Researcher: The target is a SWIM-type domain-containing protein from an Acidobacteriota bacterium.

Target sequence: MFKLVLSNPEKQLKNGFEKCRQMHPKVSINGAIGNYHVIGNENKYNVKLFRDERGQKIAECCCKANENGMFCYHIAAAVLAHTGIMRQRQAA

Starting minibinder: SNIIFTAKAAVLIYKYMKDLPPSKITENSSEEDRKANAVFLRIKKLAKELEAVEKGKDGSPEKKKKIEKELEKAADEYWDLEDKIMAKLNS

The predicted pose of the binder on its target:
């Protein structure tokens, strides 16, 4: 596993969120907030969102696109769900 | 592989992140939640301003750089608040 800065980040991010809107994947928490299962039509993917020891914001997915250094729609889906968790919680 | 979201890439994430439901954070929410929501709204506003400058052709390179720098600071601030909230929720 190695750390990558996205090449052509604007195109990749735009395409990833557009595909996410088309695919309507389901997202669930995998043990803890920050760790997610993203479920498309046939496959389940694990996505982790965290900060490393140097404070860098990291997204990690087990899919083939992410293995090739691409921003996949699974990460886009997890980011949306994660942001929703941060903003949609009712007051205790 | 691990994708690093640089501050610039993080700004683009919020630019292309759409269709979020309205926030449920209120004055009765925790201080961290209230601060995080305020910073998120500032990020969204700055992202809109950056888009307008990029489309308008009238924006100076200096105005663009200033907005980008403010967005980078806001994104780092949001992530710090997010980490605190996550730590409490996961505890």

Modeller: All the structures and binding effects here come from computation, not measurement.

Researcher: Do the swaps Asn2→Tyr and Leu89→Asp make the binder stick better?

Modeller: No, predicted binding worsens. The binder's Asn2, in its opening strand, makes backbone hydrogen bonds with target Phe2 and Leu4; tyrosine loses them and only grazes the surface. In the binder's third helix, Asp89 gains a salt bridge to target Arg89. Disrupted strand pairing may outweigh that, but neither swap is isolated.

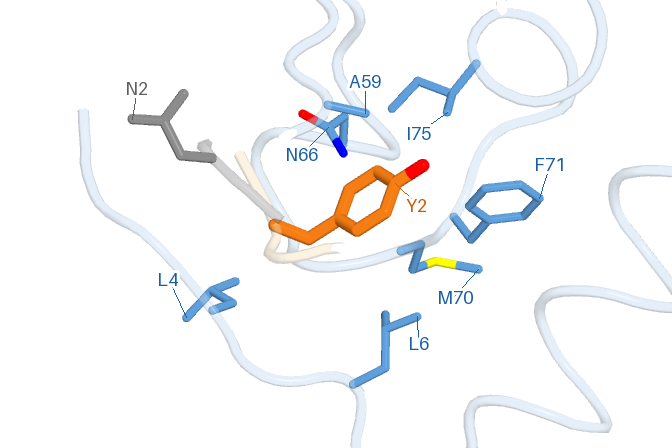
Asn2→Tyr near target Leu4, Ala59 and Asn66, with the old side chain gray, the new one orange and target residues blue. The close-ups each come from a single predicted structure, whose polar contacts are dashed; the text goes by what most predictions agree on, which may be fewer bonds.

Researcher: Is the Lys24→Pro variant a poorer binder than the template, our best design so far?

Modeller: No, it is predicted to be equivalent. Proline has no amide hydrogen, and this loop position loses its backbone bond to target Arg87. It still rests against target Gln88 and adds Gln90, which may compensate. We keep the template.

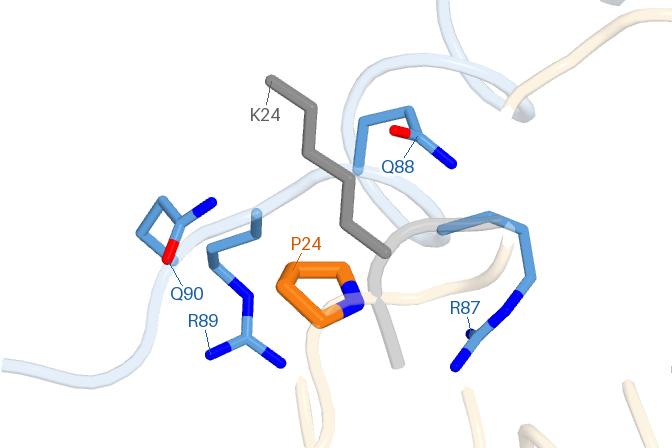
Lys24→Pro beside target Arg87, Gln88 and Gln90.

Researcher: With Pro22→Gly and Ser23→Ile, is the binder a weaker or stronger partner?

Modeller: Weaker, the prediction says. In that same binder loop, glycine gives up proline's backbone bond to target Gln88, while isoleucine touches target Arg87 but cannot make serine's hydrogen bond to its backbone. The loop may be looser, though either swap could be responsible.

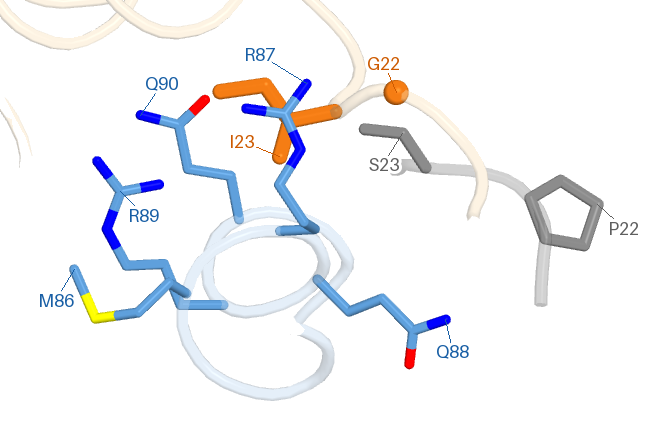
Ser23→Ile and Pro22→Gly near target Arg87 and Gln88.

Researcher: Does Ser23→Ile alone make the association less stable?

Modeller: Yes, the modelled association is less stable, so this swap is costly even without the glycine. Serine's bond disappears, as do backbone bonds from binder Pro22 and Lys24 to target Gln88 and Arg87. Perhaps isoleucine, branched close to the backbone, fits this loop awkwardly.

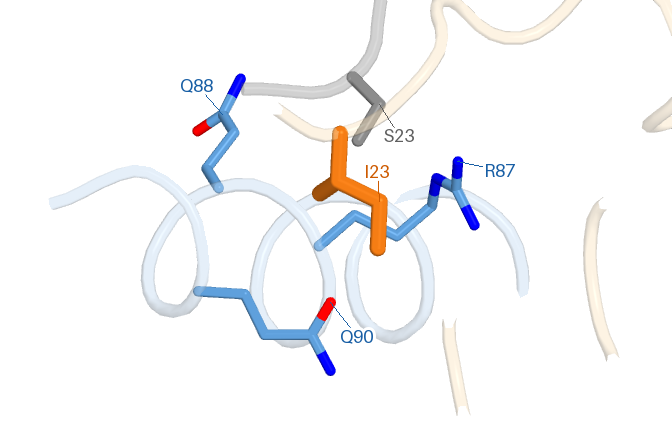
Ser23→Ile beside target Arg87, Gln88 and Gln90.

Researcher: Do Asn2→His and Asp76→Met improve binding?

Modeller: Yes, predicted binding improves, and this becomes the template. Histidine preserves the strand pairing and adds a hydrogen bond to target Glu60. Position 76, in the binder's third helix, only brushes target Arg51 before and after, while binder Asp83 gains a salt bridge to target Lys57. Histidine offers the more direct explanation, but the credit belongs to the pair.

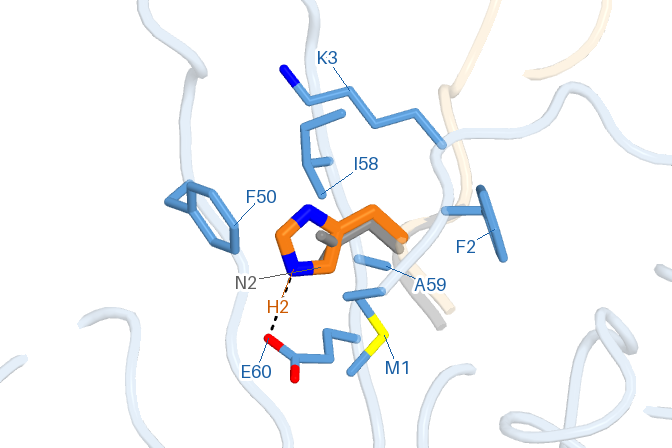
Asn2→His among target Met1, Lys3, Ile58 and Glu60.

Researcher: Does combining Ile3→Pro with Ile13→Val give a poorer binder?

Modeller: Yes, far poorer in the prediction, and the pose shifts. Binder Ile3 lies against target Leu6 and pairs its backbone with Ala59; proline, a poor strand residue, does neither. In the first helix, Val13 keeps target Phe17 but trades Leu13 for Thr83. I suspect the proline, though the swaps come together.

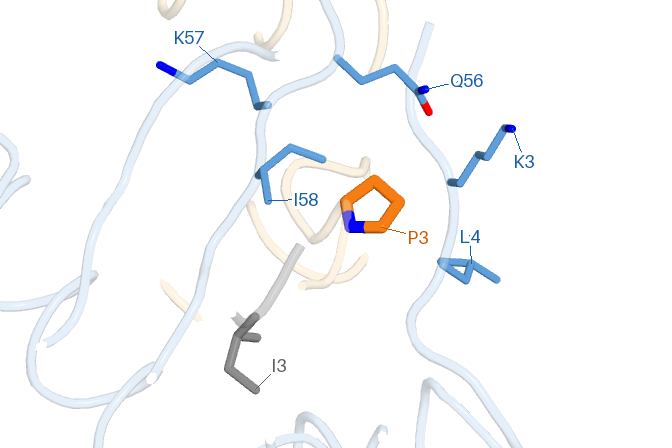
Ile3→Pro near target Leu4, Lys57 and Ile58, with the old binder laid onto the new pose.

Researcher: Is the variant with Ala9→Arg and Glu82→Gln a weaker or stronger partner?

Modeller: Much weaker, it appears from the model. Binder Glu82, in the third helix, forms a salt bridge with target Lys57 and hydrogen bonds with His82 and Thr83; neutral glutamine retains only contact with target Met86. Arg9, like alanine, hardly reaches target Leu13, but its bulk might disturb the binder's first helix. Either could matter.

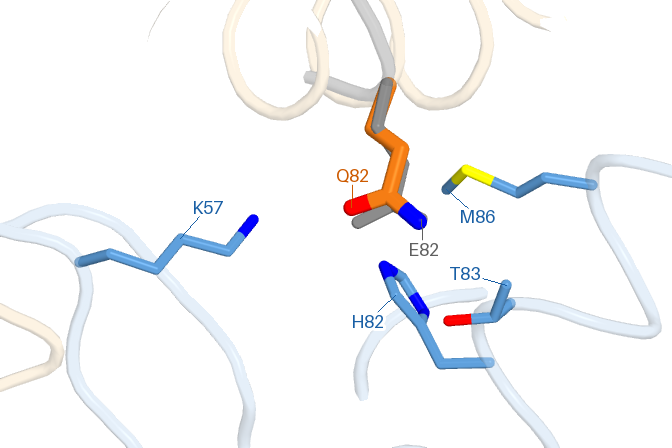
Glu82→Gln near target Lys57, His82, Thr83 and Met86.

Researcher: Do Ile4→Tyr and Asn90→Met destabilize the association?

Modeller: Yes, the computed association is far less stable. Tyrosine keeps most of isoleucine's neighbours in the strand but loses target Leu4, including the backbone bond. At the end of the binder's third helix, methionine still touches target Ile33 without asparagine's bond to its backbone. Both losses plausibly contribute.

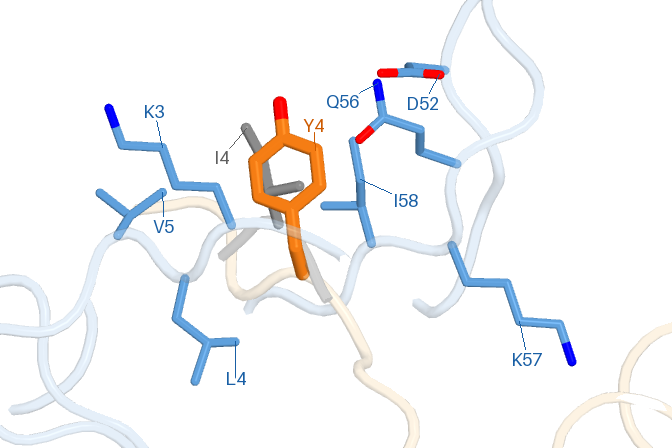
Ile4→Tyr among target Lys3, Leu4, Val5 and Ile58.

Researcher: Do Ile13→Val and Ser23→Trp make the binder stick better?

Modeller: No, predicted binding stays roughly where it was, so neither is kept. Valine maintains contact with target Leu13 and Phe17, which strengthens the case against Pro3 earlier. Tryptophan loses serine's hydrogen bond but spreads across target Met86 and Arg87. That bond therefore seems replaceable, and its loss alone may not explain the isoleucine result.

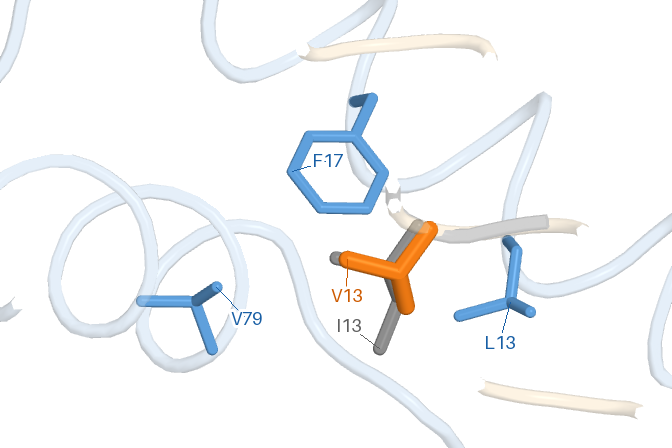
Ile13→Val beside target Leu13, Phe17 and Val79.

Researcher: Is the Ala36→Phe variant a poorer binder than the template?

Modeller: Yes, it is predicted to be poorer. Ala36, in the binder's second helix, has no lasting target contact. Phenylalanine reaches target Met86, but binder Asp83 loses its salt bridge to target Lys57 and its close fit with Arg51. The ring may displace neighbouring parts of the interface.

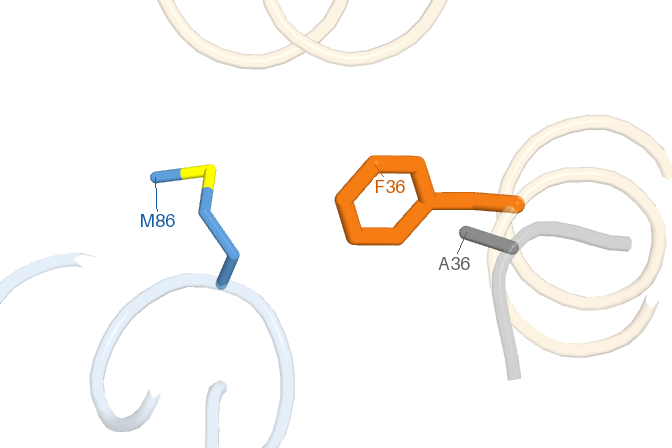
Ala36→Phe beside target Met86.

Researcher: With His2→Asn and Ser23→Ile, is it a weaker or stronger partner?

Modeller: Much weaker, by prediction. Asparagine keeps the strand pairing but loses target Glu60. Isoleucine again removes serine's bond to target Arg87, and neighbouring backbone bonds go too. The drop exceeds that for Ser23→Ile on the earlier template, suggesting, without proving, that histidine contributes.

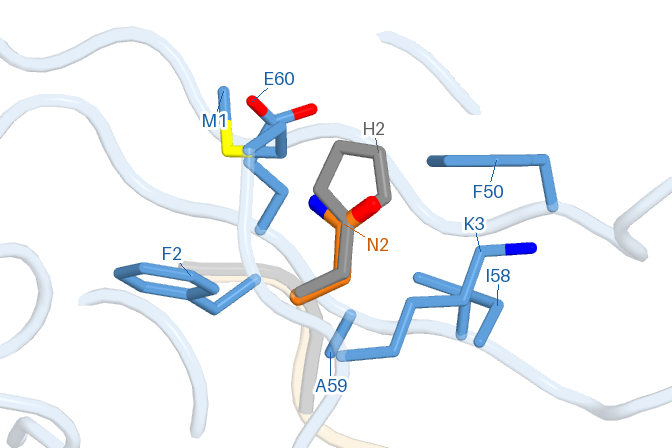
His2→Asn near target Lys3, Ile58 and Glu60.

Researcher: Do Lys15→Asn and Glu82→Asp make the association less stable?

Modeller: No, computed stability is about the same, and the template stays. Binder position 15 has no persistent contact either way. The shorter Asp82 loses the links to target Lys57 and Thr83 but keeps the hydrogen bond to His82 and contact with Met86. That salt bridge looks dispensable; the acidic group's bond to His82 may matter more.

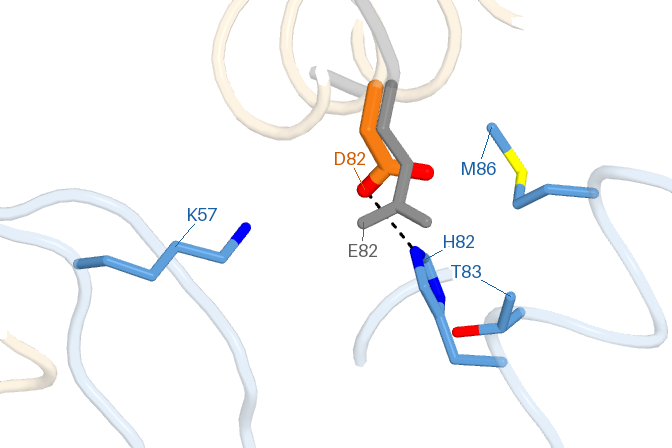
Glu82→Asp near target Lys57, His82 and Met86.

Researcher: Does Tyr16→Glu improve binding?

Modeller: No, predicted binding hardly changes, so it is not adopted. In this template, the first-helix tyrosine lies against target Lys14 and Phe17. Glutamate keeps Phe17, gives up Lys14 and forms a salt bridge with target Arg21, apparently an even exchange of aromatic surface for charge pairing.

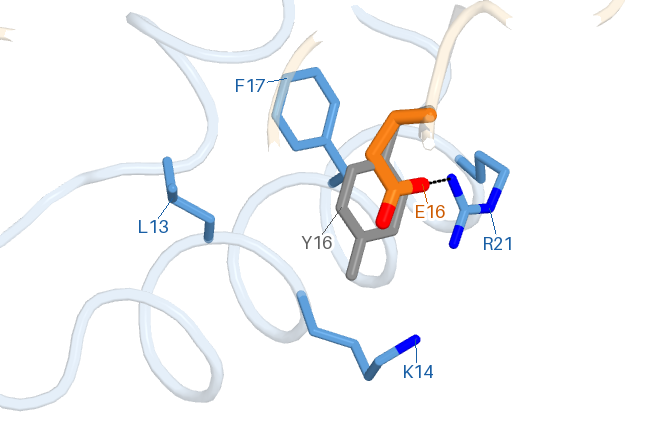
Tyr16→Glu near target Lys14, Phe17 and Arg21.

Researcher: Is the Ser29→Thr variant a poorer binder?

Modeller: No, it is modelled as equivalent, and we leave it aside. This loop serine just skims target Ala91, and threonine makes no consistent contact. Contacts rearrange around target Arg87 without a net effect, so the position seems peripheral.

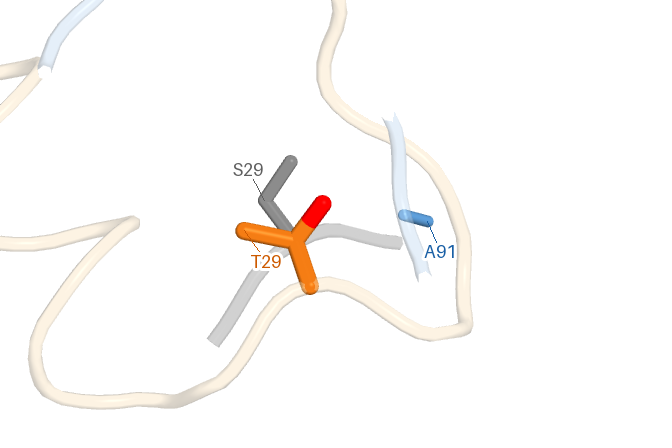
Ser29→Thr near target Ala91.

Researcher: Does Leu20→Lys give a weaker or stronger partner?

Modeller: Far weaker, according to the prediction, which no longer places the binder reliably. Leu20, in the loop after the first helix, sits against target Thr83. A charge may be unwelcome on that largely nonpolar helix face, but there are no trustworthy new contacts to check this against.

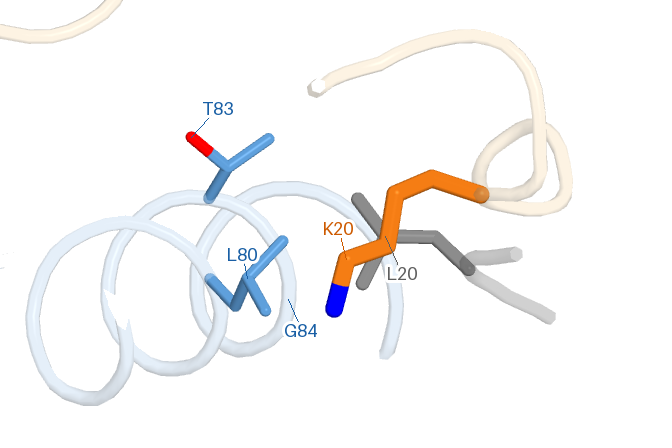
Leu20→Lys near target Leu80, Thr83 and Gly84, with the variant laid onto the earlier design's pose.

Researcher: Does Lys15→Asn alone destabilize the association?

Modeller: No, predicted stability is about the same, and the template stands. Binder Lys15 pairs with target Glu10 in the starting design, but here neither lysine nor asparagine holds a contact. This also suggests that Glu82→Asp is tolerated in its own right.

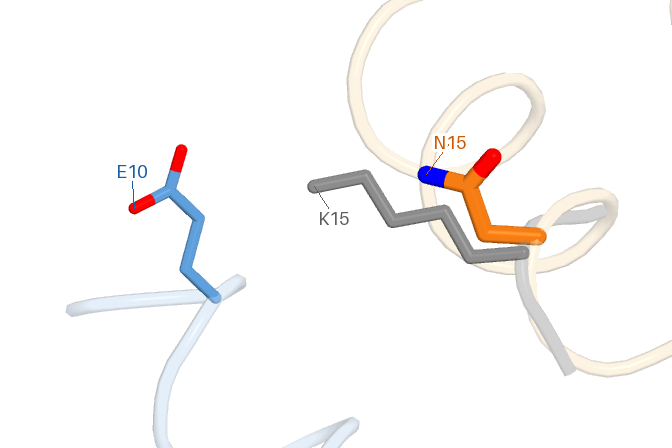
Lys15→Asn near target Glu10.

Researcher: Do Met17→Tyr and Leu20→Phe make the binder stick better?

Modeller: No, predicted binding gets worse. The binder's loop residue Met17 spans target Val79, Leu80 and Thr83, whereas tyrosine reaches only Leu80. Phe20 keeps target Thr83 and adds Leu80. Rigid rings may fit this surface less well than aliphatic chains, though their effects cannot be separated.

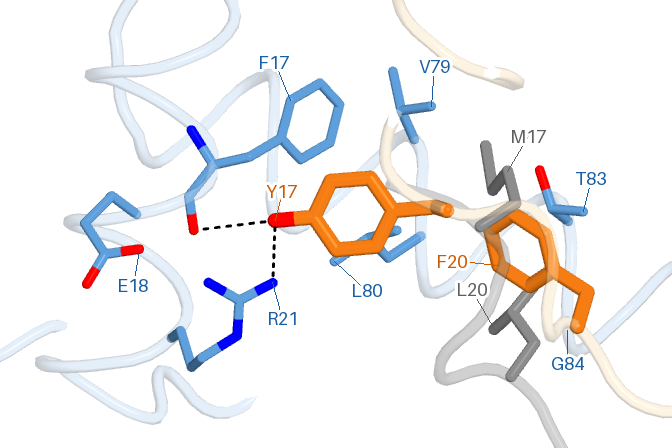
Met17→Tyr and Leu20→Phe near target Val79, Leu80 and Thr83.

Researcher: Is the Met86→Pro variant a poorer binder than the template?

Modeller: Yes, it is expected to be far poorer. The binder's Met86 nestles against target Ile33 and the target's own Met86; proline loses the former and scarcely meets the latter. It probably also distorts the third helix, and the binder's loop loses backbone bonds to target Arg87 and Gln88.

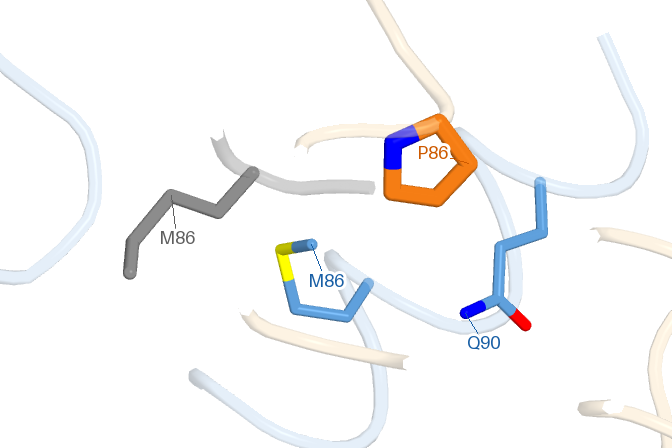
Met86→Pro near target Met86 and Gln90, with the old binder laid onto the new pose.

Researcher: Is the Asp19→Lys variant a weaker or stronger partner?

Modeller: Stronger, it appears from the prediction, and it becomes the template. The loop aspartate only grazes target Arg21, and lysine has no stable contact, so direct contacts don't explain the gain. Nearby, binder Lys15 forms a salt bridge with target Glu10, and binder Tyr16 hydrogen-bonds to that same glutamate. The swap may help indirectly by repositioning the first helix.

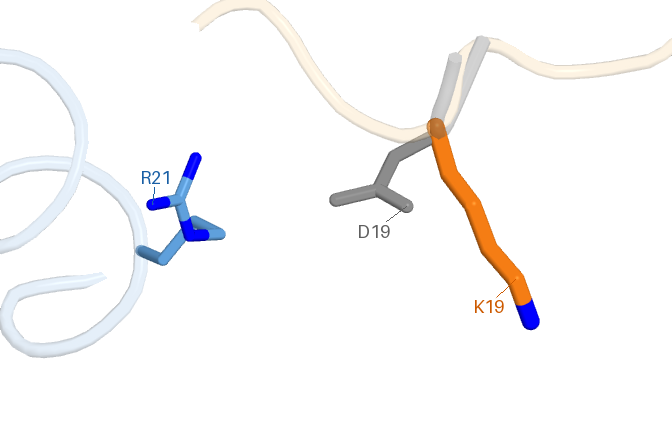
Asp19→Lys near target Arg21.

Researcher: Which design comes out best overall?

Modeller: The one carrying Asn2→His, Asp76→Met and Asp19→Lys. It is predicted to bind far better than the start, with a confidently modelled interface.

Final sequence: SHIIFTAKAAVLIYKYMKKLPPSKITENSSEEDRKANAVFLRIKKLAKELEAVEKGKDGSPEKKKKIEKELEKAAMEYWDLEDKIMAKLNS

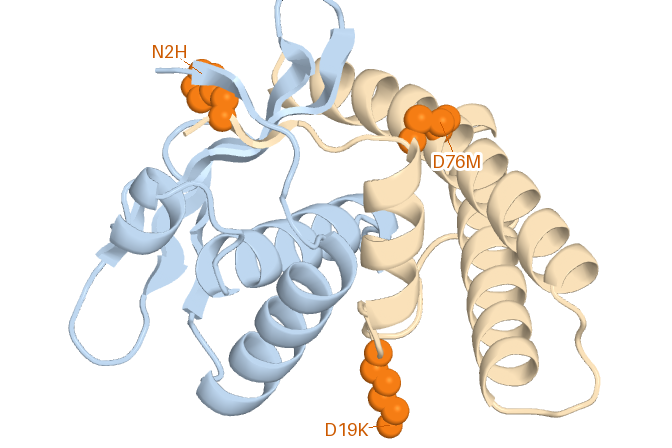
The final complex, with the target pale blue, the binder pale orange and side chains that differ from the start as orange spheres.

Researcher: So what does this target want from a binder?

Modeller: The predictions favor an intact opening strand, with binder positions 2 to 5 pairing with target Phe2, Leu4, Lys57 and Ala59. Histidine at 2 can also bond to target Glu60, and isoleucines suit 3 and 4.

They favor nonpolar side chains along the target's helices: binder Leu12 and Ile13 against target Leu13, and binder Met17 and Leu20 around target Leu80 and Thr83. Lysine is preferred over aspartate at binder position 19, and serine at 23 suits the loop beside target Arg87, although tryptophan appears tolerated.

In the binder's third helix, they favor an acidic residue at 82 facing target His82, with Asp80 and Asp83 pairing with target Arg51, and Met86, Leu89 and Asn90 gathered around target Ile33.

On the binder, the predictions argue against lysine at 20, isoleucine at 23, phenylalanine at 36 and proline at 86. On evidence from paired swaps only, they also disfavor proline or tyrosine in the opening strand and aromatic rings at 17 and 20 together.